The target was a DUF3791 domain-containing protein from Bacillota.

Target sequence: MMTANPILLQKKYARVIECFAKQQGLSLDEALGLFYHSEVYQLMRDGVSDMHCMSDLYLVEELRLEYTEKFLKNCQ

Starting nanobody, numbered sequentially along the chain: QVQLQESGGGLVQAGGSLRLSCAASGFTVPILNSGWYRQAPGKEREFVAAIPHQGGTNYADSVKGRFTISRDNAKNTVYLQMNSLKPEDTAVYYCAAAVIVGGKDEDYWGQGTQVTVSS

Co-folded model of the target and the binder:
Amino acid sequence: MMTANPILLQKKYARVIECFAKQQGLSLDEALGLFYHSEVYQLMRDGVSDMHCMSDLYLVEELRLEYTEKFLKNCQ
Amino acid sequence: QVQLQESGGGLVQAGGSLRLSCAASGFTVPILNSGWYRQAPGKEREFVAAIPHQGGTNYADSVKGRFTISRDNAKNTVYLQMNSLKPEDTAVYYCAAAVIVGGKDEDYWGQGTQVTVSS
């Protein structure tokens, strides 16, 4: 049960957003929207399973997988 | 304003091959995922294959080893190579893309292309 420093957590969000944007060829605004609407963000915000403690690259991959799985499940 | 246009469908004998194309128009369109779905008469639309912008491809179990999805980024076009076709593959094939609108992903669909596999 670790309490995240608010400034460090915001800096971590920014790094994850920036990396995701570069990976996916998105503007920062587009990546920001996807991040803050994601389950990954919700888990980080709420401290679920120490998600906020995972590496930046792990979180970027989780974010990518979230949107991939959402697409795969779009069967109608 | 993403527009998806499928082509390459048609009539083919069982065991044959077809290559479907899906051209995306829109010069600065952020597409997270592209893929193919199909719908046979009287059935629900089902997933066939997906190719995310980054990461590995995904296939429905029923087409693994027979179908290959690929992308040509220079042409903004996604392909579905369909080999060893069976009558059960007969369906309207739809191109789909997850596109970003207002900071959220939304799905866009093409009009569909008919694939008919005769026995």

All structures and outcomes were computed predictions, and none was tested by experiment.

## Step 1: N33L

With N33L in CDR1, predicted affinity fell sharply. The asparagine had lain against target F71 and hydrogen-bonded to the backbone of target Y67, whereas the variant could not be placed reliably. A leucine side chain is similar in size but cannot form that bond, which may explain the loss.

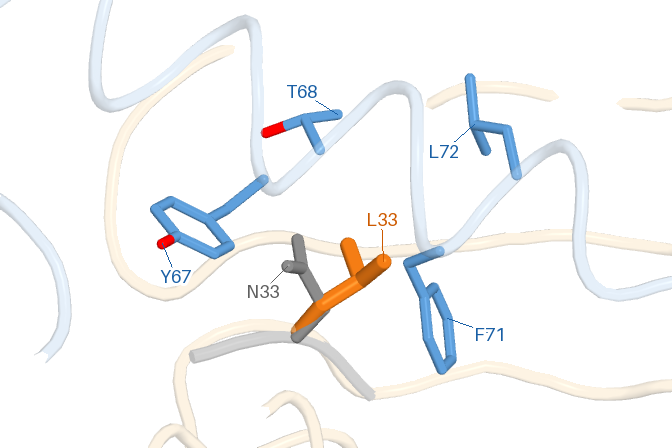
N33L overlaid on the parent's pose near target Y67 and F71, with the old side chain gray, the new one orange and target residues blue. The close-ups each come from a single predicted structure, whose polar contacts are dashed; the text follows the consensus of the predictions, so the two can differ.

## Step 2: P30S, H53R and Q54Y

The combination of P30S, H53R and Q54Y was far inferior by the score. In the parent, binder P30 rested on target L26 and E30, while binder H53 and Q54 both met target Q24, the histidine also bonding to its backbone. No dependable complex emerged, and the loss could not be assigned to any one change.

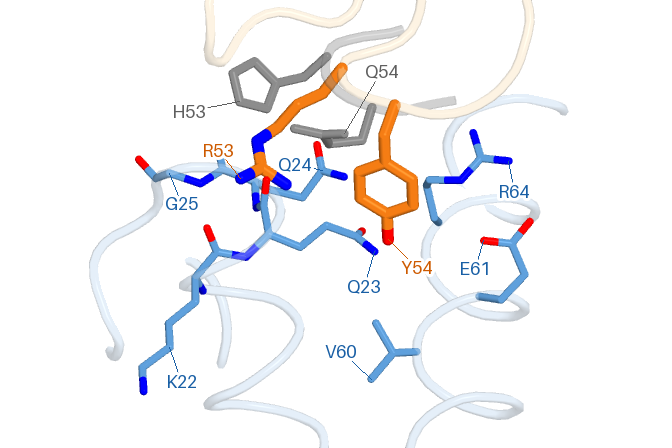
Q54Y and H53R overlaid on the parent's pose near target Q23, Q24 and R64.

## Step 3: G35N and H53A

Together, G35N and H53A were predicted to be severely damaging. Binder G35 had only grazed target F71, and an asparagine there may have lacked room. Alanine, for its part, could not keep the histidine's hydrogen bond to the backbone of target Q24. Either effect might have left the binding mode unresolved.

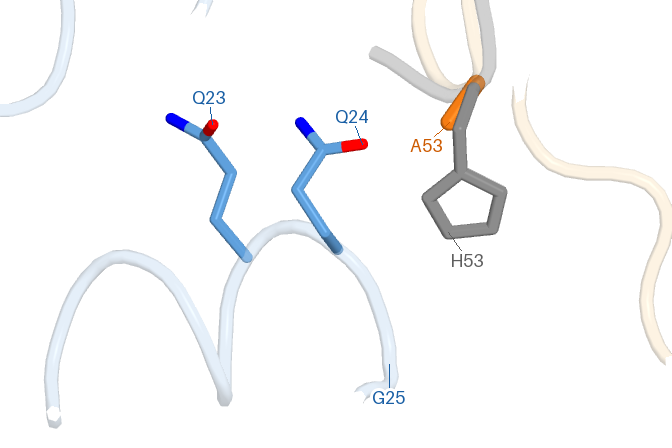
H53A superimposed on the parent's pose beside target Q23, Q24 and G25.

## Step 4: K104R

K104R in CDR3 was predicted to be tolerated, ranking about level with the parent. The lysine had leaned on target H37, and arginine kept that contact while adding a hydrogen bond to it. Both long, basic side chains evidently fitted, but the extra bond brought no clear advantage, and the starting design remained the parent.

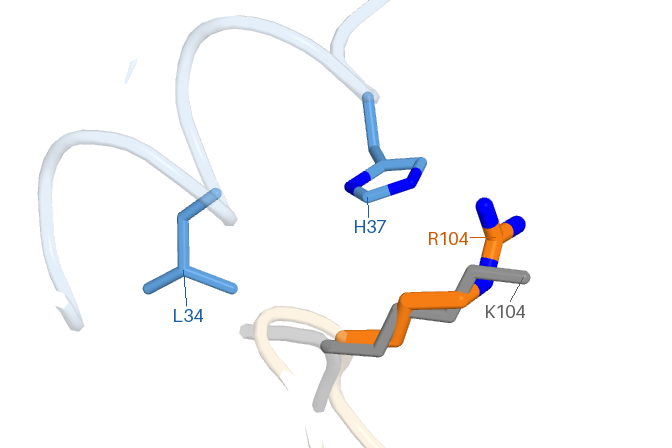
K104R beside target L34 and H37.

## Step 5: A97L

A97L brought a large predicted loss. The alanine, at the base of CDR3, made only marginal contact with target F71, so lost contacts did not explain why the variant had no reliable placement. The larger leucine may have disturbed the nanobody's own packing.

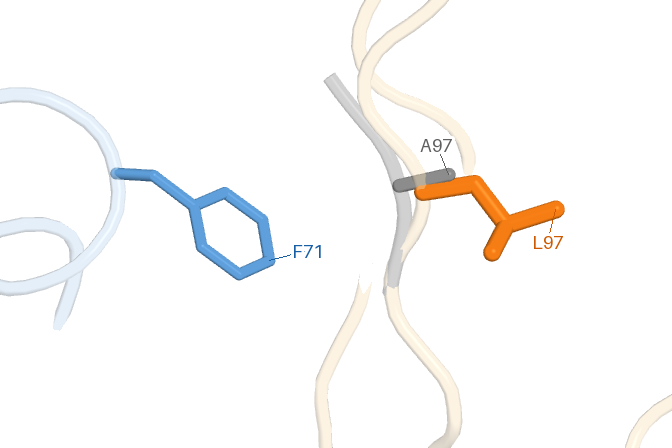
A97L overlaid on the parent's pose near target F71.

## Step 6: L32T, G103I and D105E

Predicted affinity dropped steeply with L32T, G103I and D105E. Binder L32 and D105 had both contacted target Y67, with D105 also forming a salt bridge to target K70, and binder G103 had made a main-chain hydrogen bond with target L34. Glycine permits backbone shapes that isoleucine disfavors, so that bond may have suffered, but the uncertain model could not separate the three changes.

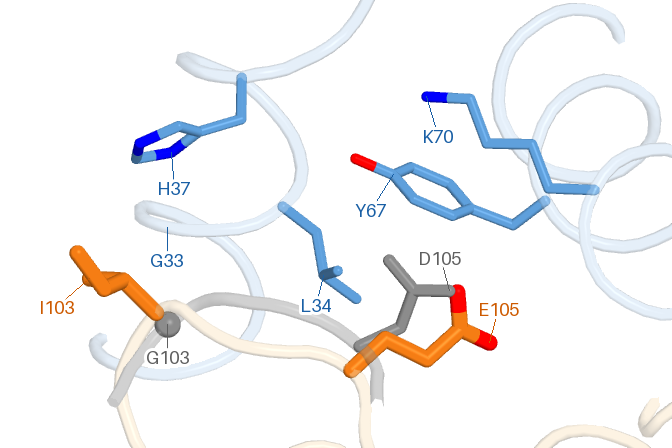
G103I and D105E with target L34, H37, Y67 and K70.

## Step 7: G35L, N58D and D105P

The variant carrying G35L, N58D and D105P was markedly inferior by the score. It added bulk near target F71, put a charge where binder N58 had touched the hydrophobic target L72, and removed the salt bridge to target K70. Proline might also have distorted CDR3. No trustworthy pose was available to distinguish these explanations.

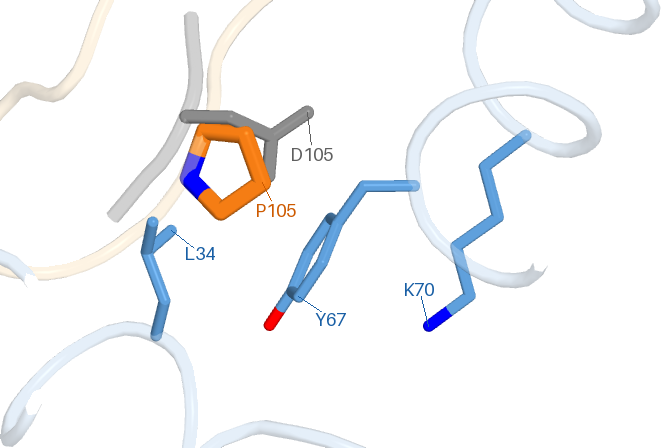
D105P with target L34, Y67 and K70.

## Step 8: L32D, N33Y and S34G

Three adjacent CDR1 changes, L32D, N33Y and S34G, produced a heavy predicted loss. Aspartate replaced a hydrophobic contact with target Y67, and a bulky tyrosine replaced the asparagine bonded to that residue's backbone. Binder S34 had scarcely reached target F71, although glycine could have loosened the loop. The variant found no convincing position on the target.

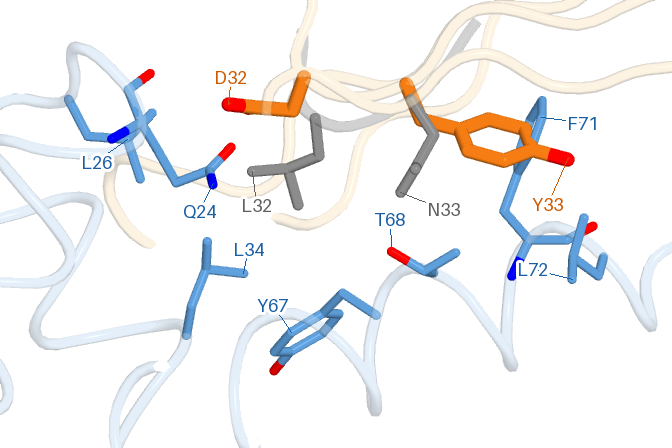
N33Y and L32D superimposed on the parent's pose near target L34, Y67 and F71.

## Step 9: N33V and I100Y

Pairing N33V with I100Y was predicted to be highly damaging. Valine could not supply the side-chain hydrogen bond to the backbone of target Y67, and tyrosine may have been too large for the place that binder I100 occupied against target L26, E30 and L34. The complex was poorly defined. Since replacing binder N33 alone had been costly in step 1, this result said little about I100Y itself.

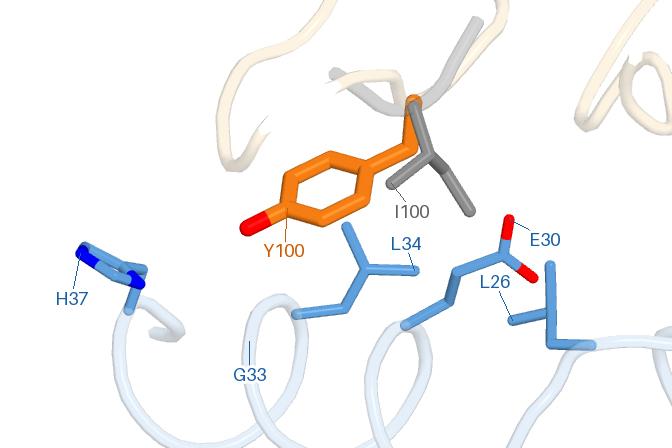
I100Y with target L26, E30 and L34.

## Step 10: P52F, K104R and D107T

Predicted affinity rose with P52F, K104R and D107T, and this variant became the parent. Binder P52 had hardly reached target R64 and T68, whereas phenylalanine lay against target T68 and L72. Binder T107 preserved the hydrogen bond to target N74 and added packing there, while R104 again bonded to target H37.

Elsewhere, binder Y37 and Q54 gained hydrogen bonds to the backbones of target L72 and Q23, respectively. Binder N33 lost its bond to target Y67, and Y37 its packing against target F71. Because K104R alone had been neutral, the closer fit at binder position 52, 107 or both seemed the likelier source of the gain.

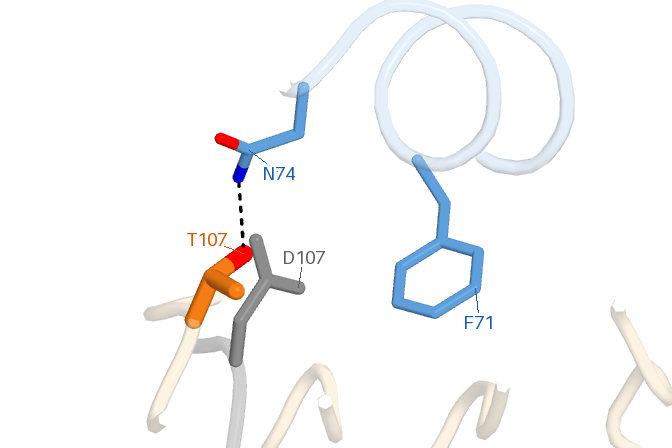
D107T beside target F71 and N74.

## Step 11: D105F

On the new parent, D105F caused a large predicted loss. The aspartate had sat against target Y67 and K70 and paired with the lysine's positive charge. Phenylalanine could not form this salt bridge, which probably contributed to the absence of a well-defined complex.

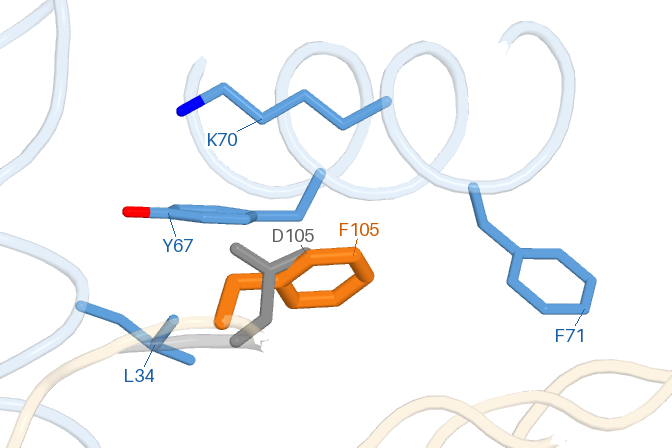
D105F with target Y67, K70 and F71.

## Step 12: P30S and Q54Y

P30S and Q54Y were jointly predicted to be advantageous, and both were carried forward. Serine offered a hydrogen bond to target E30, which proline had merely touched. Tyrosine exchanged the glutamine's contacts with target Q23 and Q24 for packing and a hydrogen bond with target R64, a suitable partner for its ring and hydroxyl. Binder N33 recovered its bond to target Y67 and binder W109 met target C75, although binder Y37 lost its backbone bonds and its contact with target N74.

Both changes had also been present in step 2. The contrast cast suspicion on H53R, although the parents differed too.

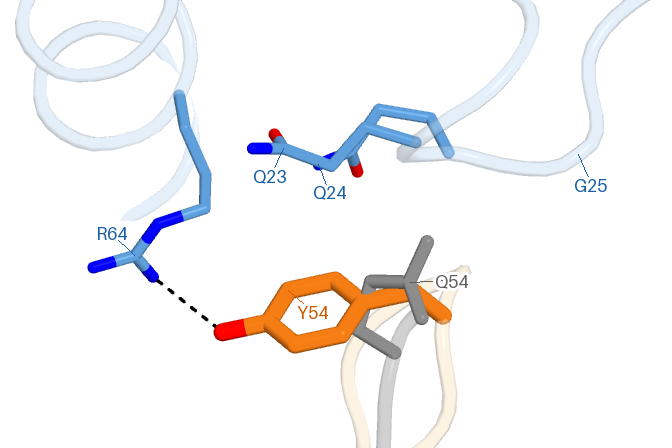
Q54Y with target Q23, Q24 and R64.

## Step 13: F52H, A98Y and G103L

With F52H, A98Y and G103L, the design was far inferior to the parent by the score. Histidine made the contact with target T68 more polar, and tyrosine introduced a large ring where alanine had just brushed target F71. Leucine replaced the glycine whose backbone bonded to target L34 and H37. Crowding or loop strain was plausible, but the pose was too uncertain to tell.

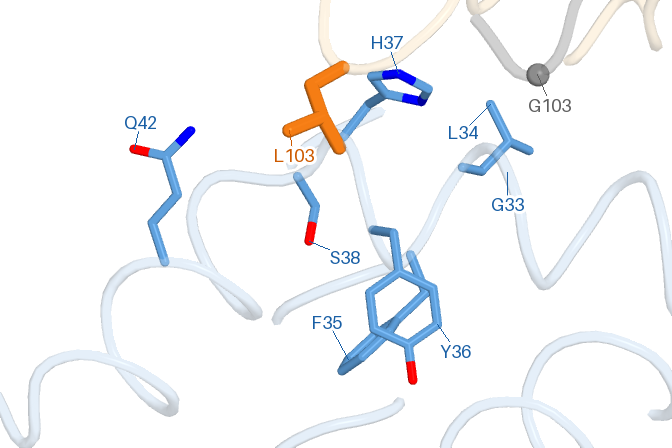
G103L overlaid on the parent's pose near target G33, L34 and H37.

## Step 14: N33Q, F52M and R104Q

A steep fall in predicted affinity followed N33Q, F52M and R104Q. Glutamine kept the amide at binder position 33, but its extra length may have misplaced it relative to the backbone of target Y67. The aromatic ring against target T68 and the arginine bonded to target H37 were removed at the same time. No credible arrangement resulted, and the cause was not isolated.

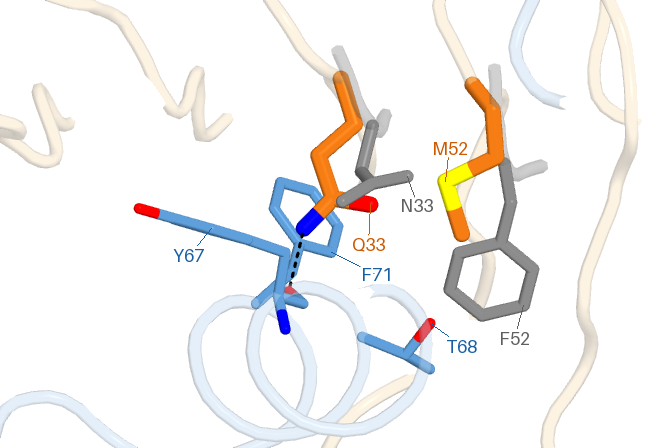
N33Q and F52M with target Y67, T68 and F71.

## Step 15: H53R and D105F

H53R with D105F was inferior by the score, and the parent was retained. Binder R53 kept the histidine's contacts with target Q24 and L26 and added a hydrogen bond to the backbone of target G25. Binder F105 lay against target Y67, K70 and F71, while binder F47 and A98 gained packing against target L72 and F71, respectively.

These additions apparently did not make up for the missing salt bridge to target K70, though the arginine may have had its own cost. The contacts did not explain why the loss was milder than in step 11.

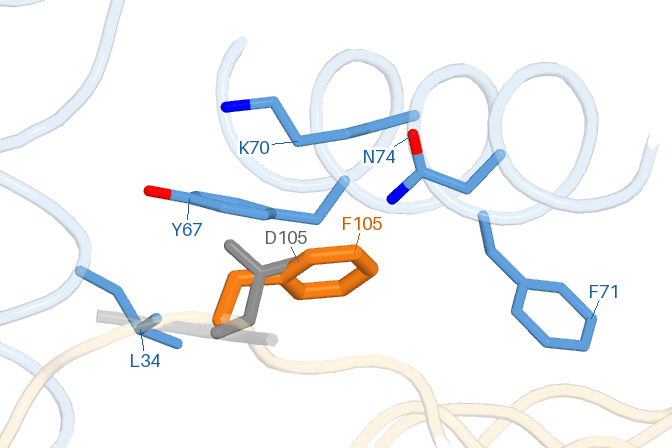
D105F among target Y67, K70, F71 and N74.

## Step 16: H53G

H53G gave a large predicted gain and was kept. The histidine had contacted target Q24 and L26 and bonded to the Q24 backbone, whereas glycine only skimmed target Q23 and Q24. New contacts appeared elsewhere: binder L32 reached target Q24, binder Y54 settled against target Q23, and binder R45 bonded to the backbone of target C75.

Removing the side chain, or freeing the CDR2 backbone, may have let the nanobody seat more closely. Whether alanine would have served remained open, since H53A had been tried only alongside G35N and on an earlier parent.

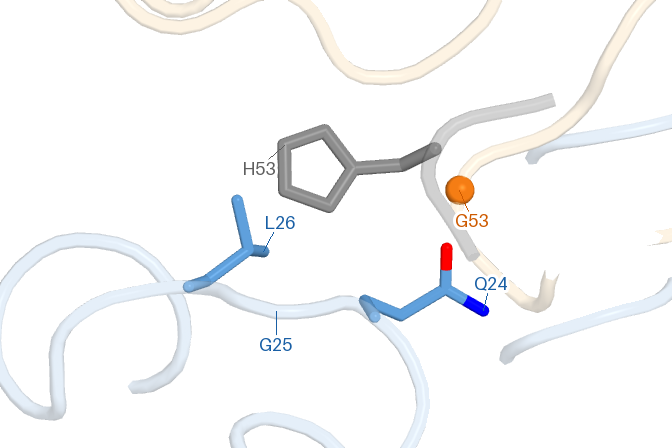
H53G beside target Q24, G25 and L26.

## The resulting interface

The design from step 16 was the best overall and far superior to the start by the score. It carried P30S, P52F, H53G, Q54Y, K104R and D107T, and its interface was predicted with confidence.

Final sequence: QVQLQESGGGLVQAGGSLRLSCAASGFTVSILNSGWYRQAPGKEREFVAAIFGYGGTNYADSVKGRFTISRDNAKNTVYLQMNSLKPEDTAVYYCAAAVIVGGRDETYWGQGTQVTVSS

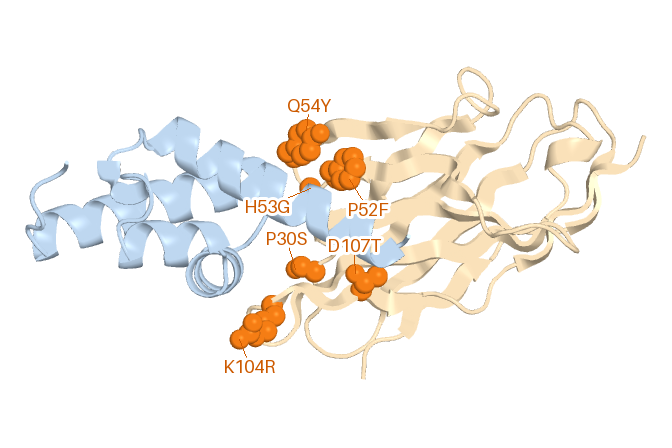
The whole final complex, with the target pale blue, the binder pale orange and side chains that differ from the start as orange spheres.

The predictions favored a binder that fitted closely around target Y67, K70 and F71. This involved a hydrophobic residue at binder position 32, a short amide at 33 within reach of the target backbone, an aspartate at 105 for the salt bridge, and small residues at 35 and 96 to 98. Against the neighboring target residues E30, L34 and H37, the preferred binder had a small hydrogen-bond donor at 30, an aliphatic side chain at 100 and glycine at 103, while lysine and arginine served about equally at 104.

In CDR2, the predictions favored glycine at 53 between aromatic residues at 52 and 54, the first covering target T68 and L72 and the second reaching target Q23 and R64. Threonine at binder position 107 suited target N74, and framework residues Y37, R45 and W109 gathered around target C75. Of the retained changes, only H53G showed a predicted benefit in isolation.

The clearest changes to avoid in the binder were leucine at 33 or 97 and phenylalanine at 105, each predicted to be severely damaging alone. Evidence against bulk at 35, 98, 100 and 103, or arginine at 53, came only from combined changes and was weaker. Overall, the predictions favored keeping the salt bridge and leaving the loops room to approach the target over simply adding contacts.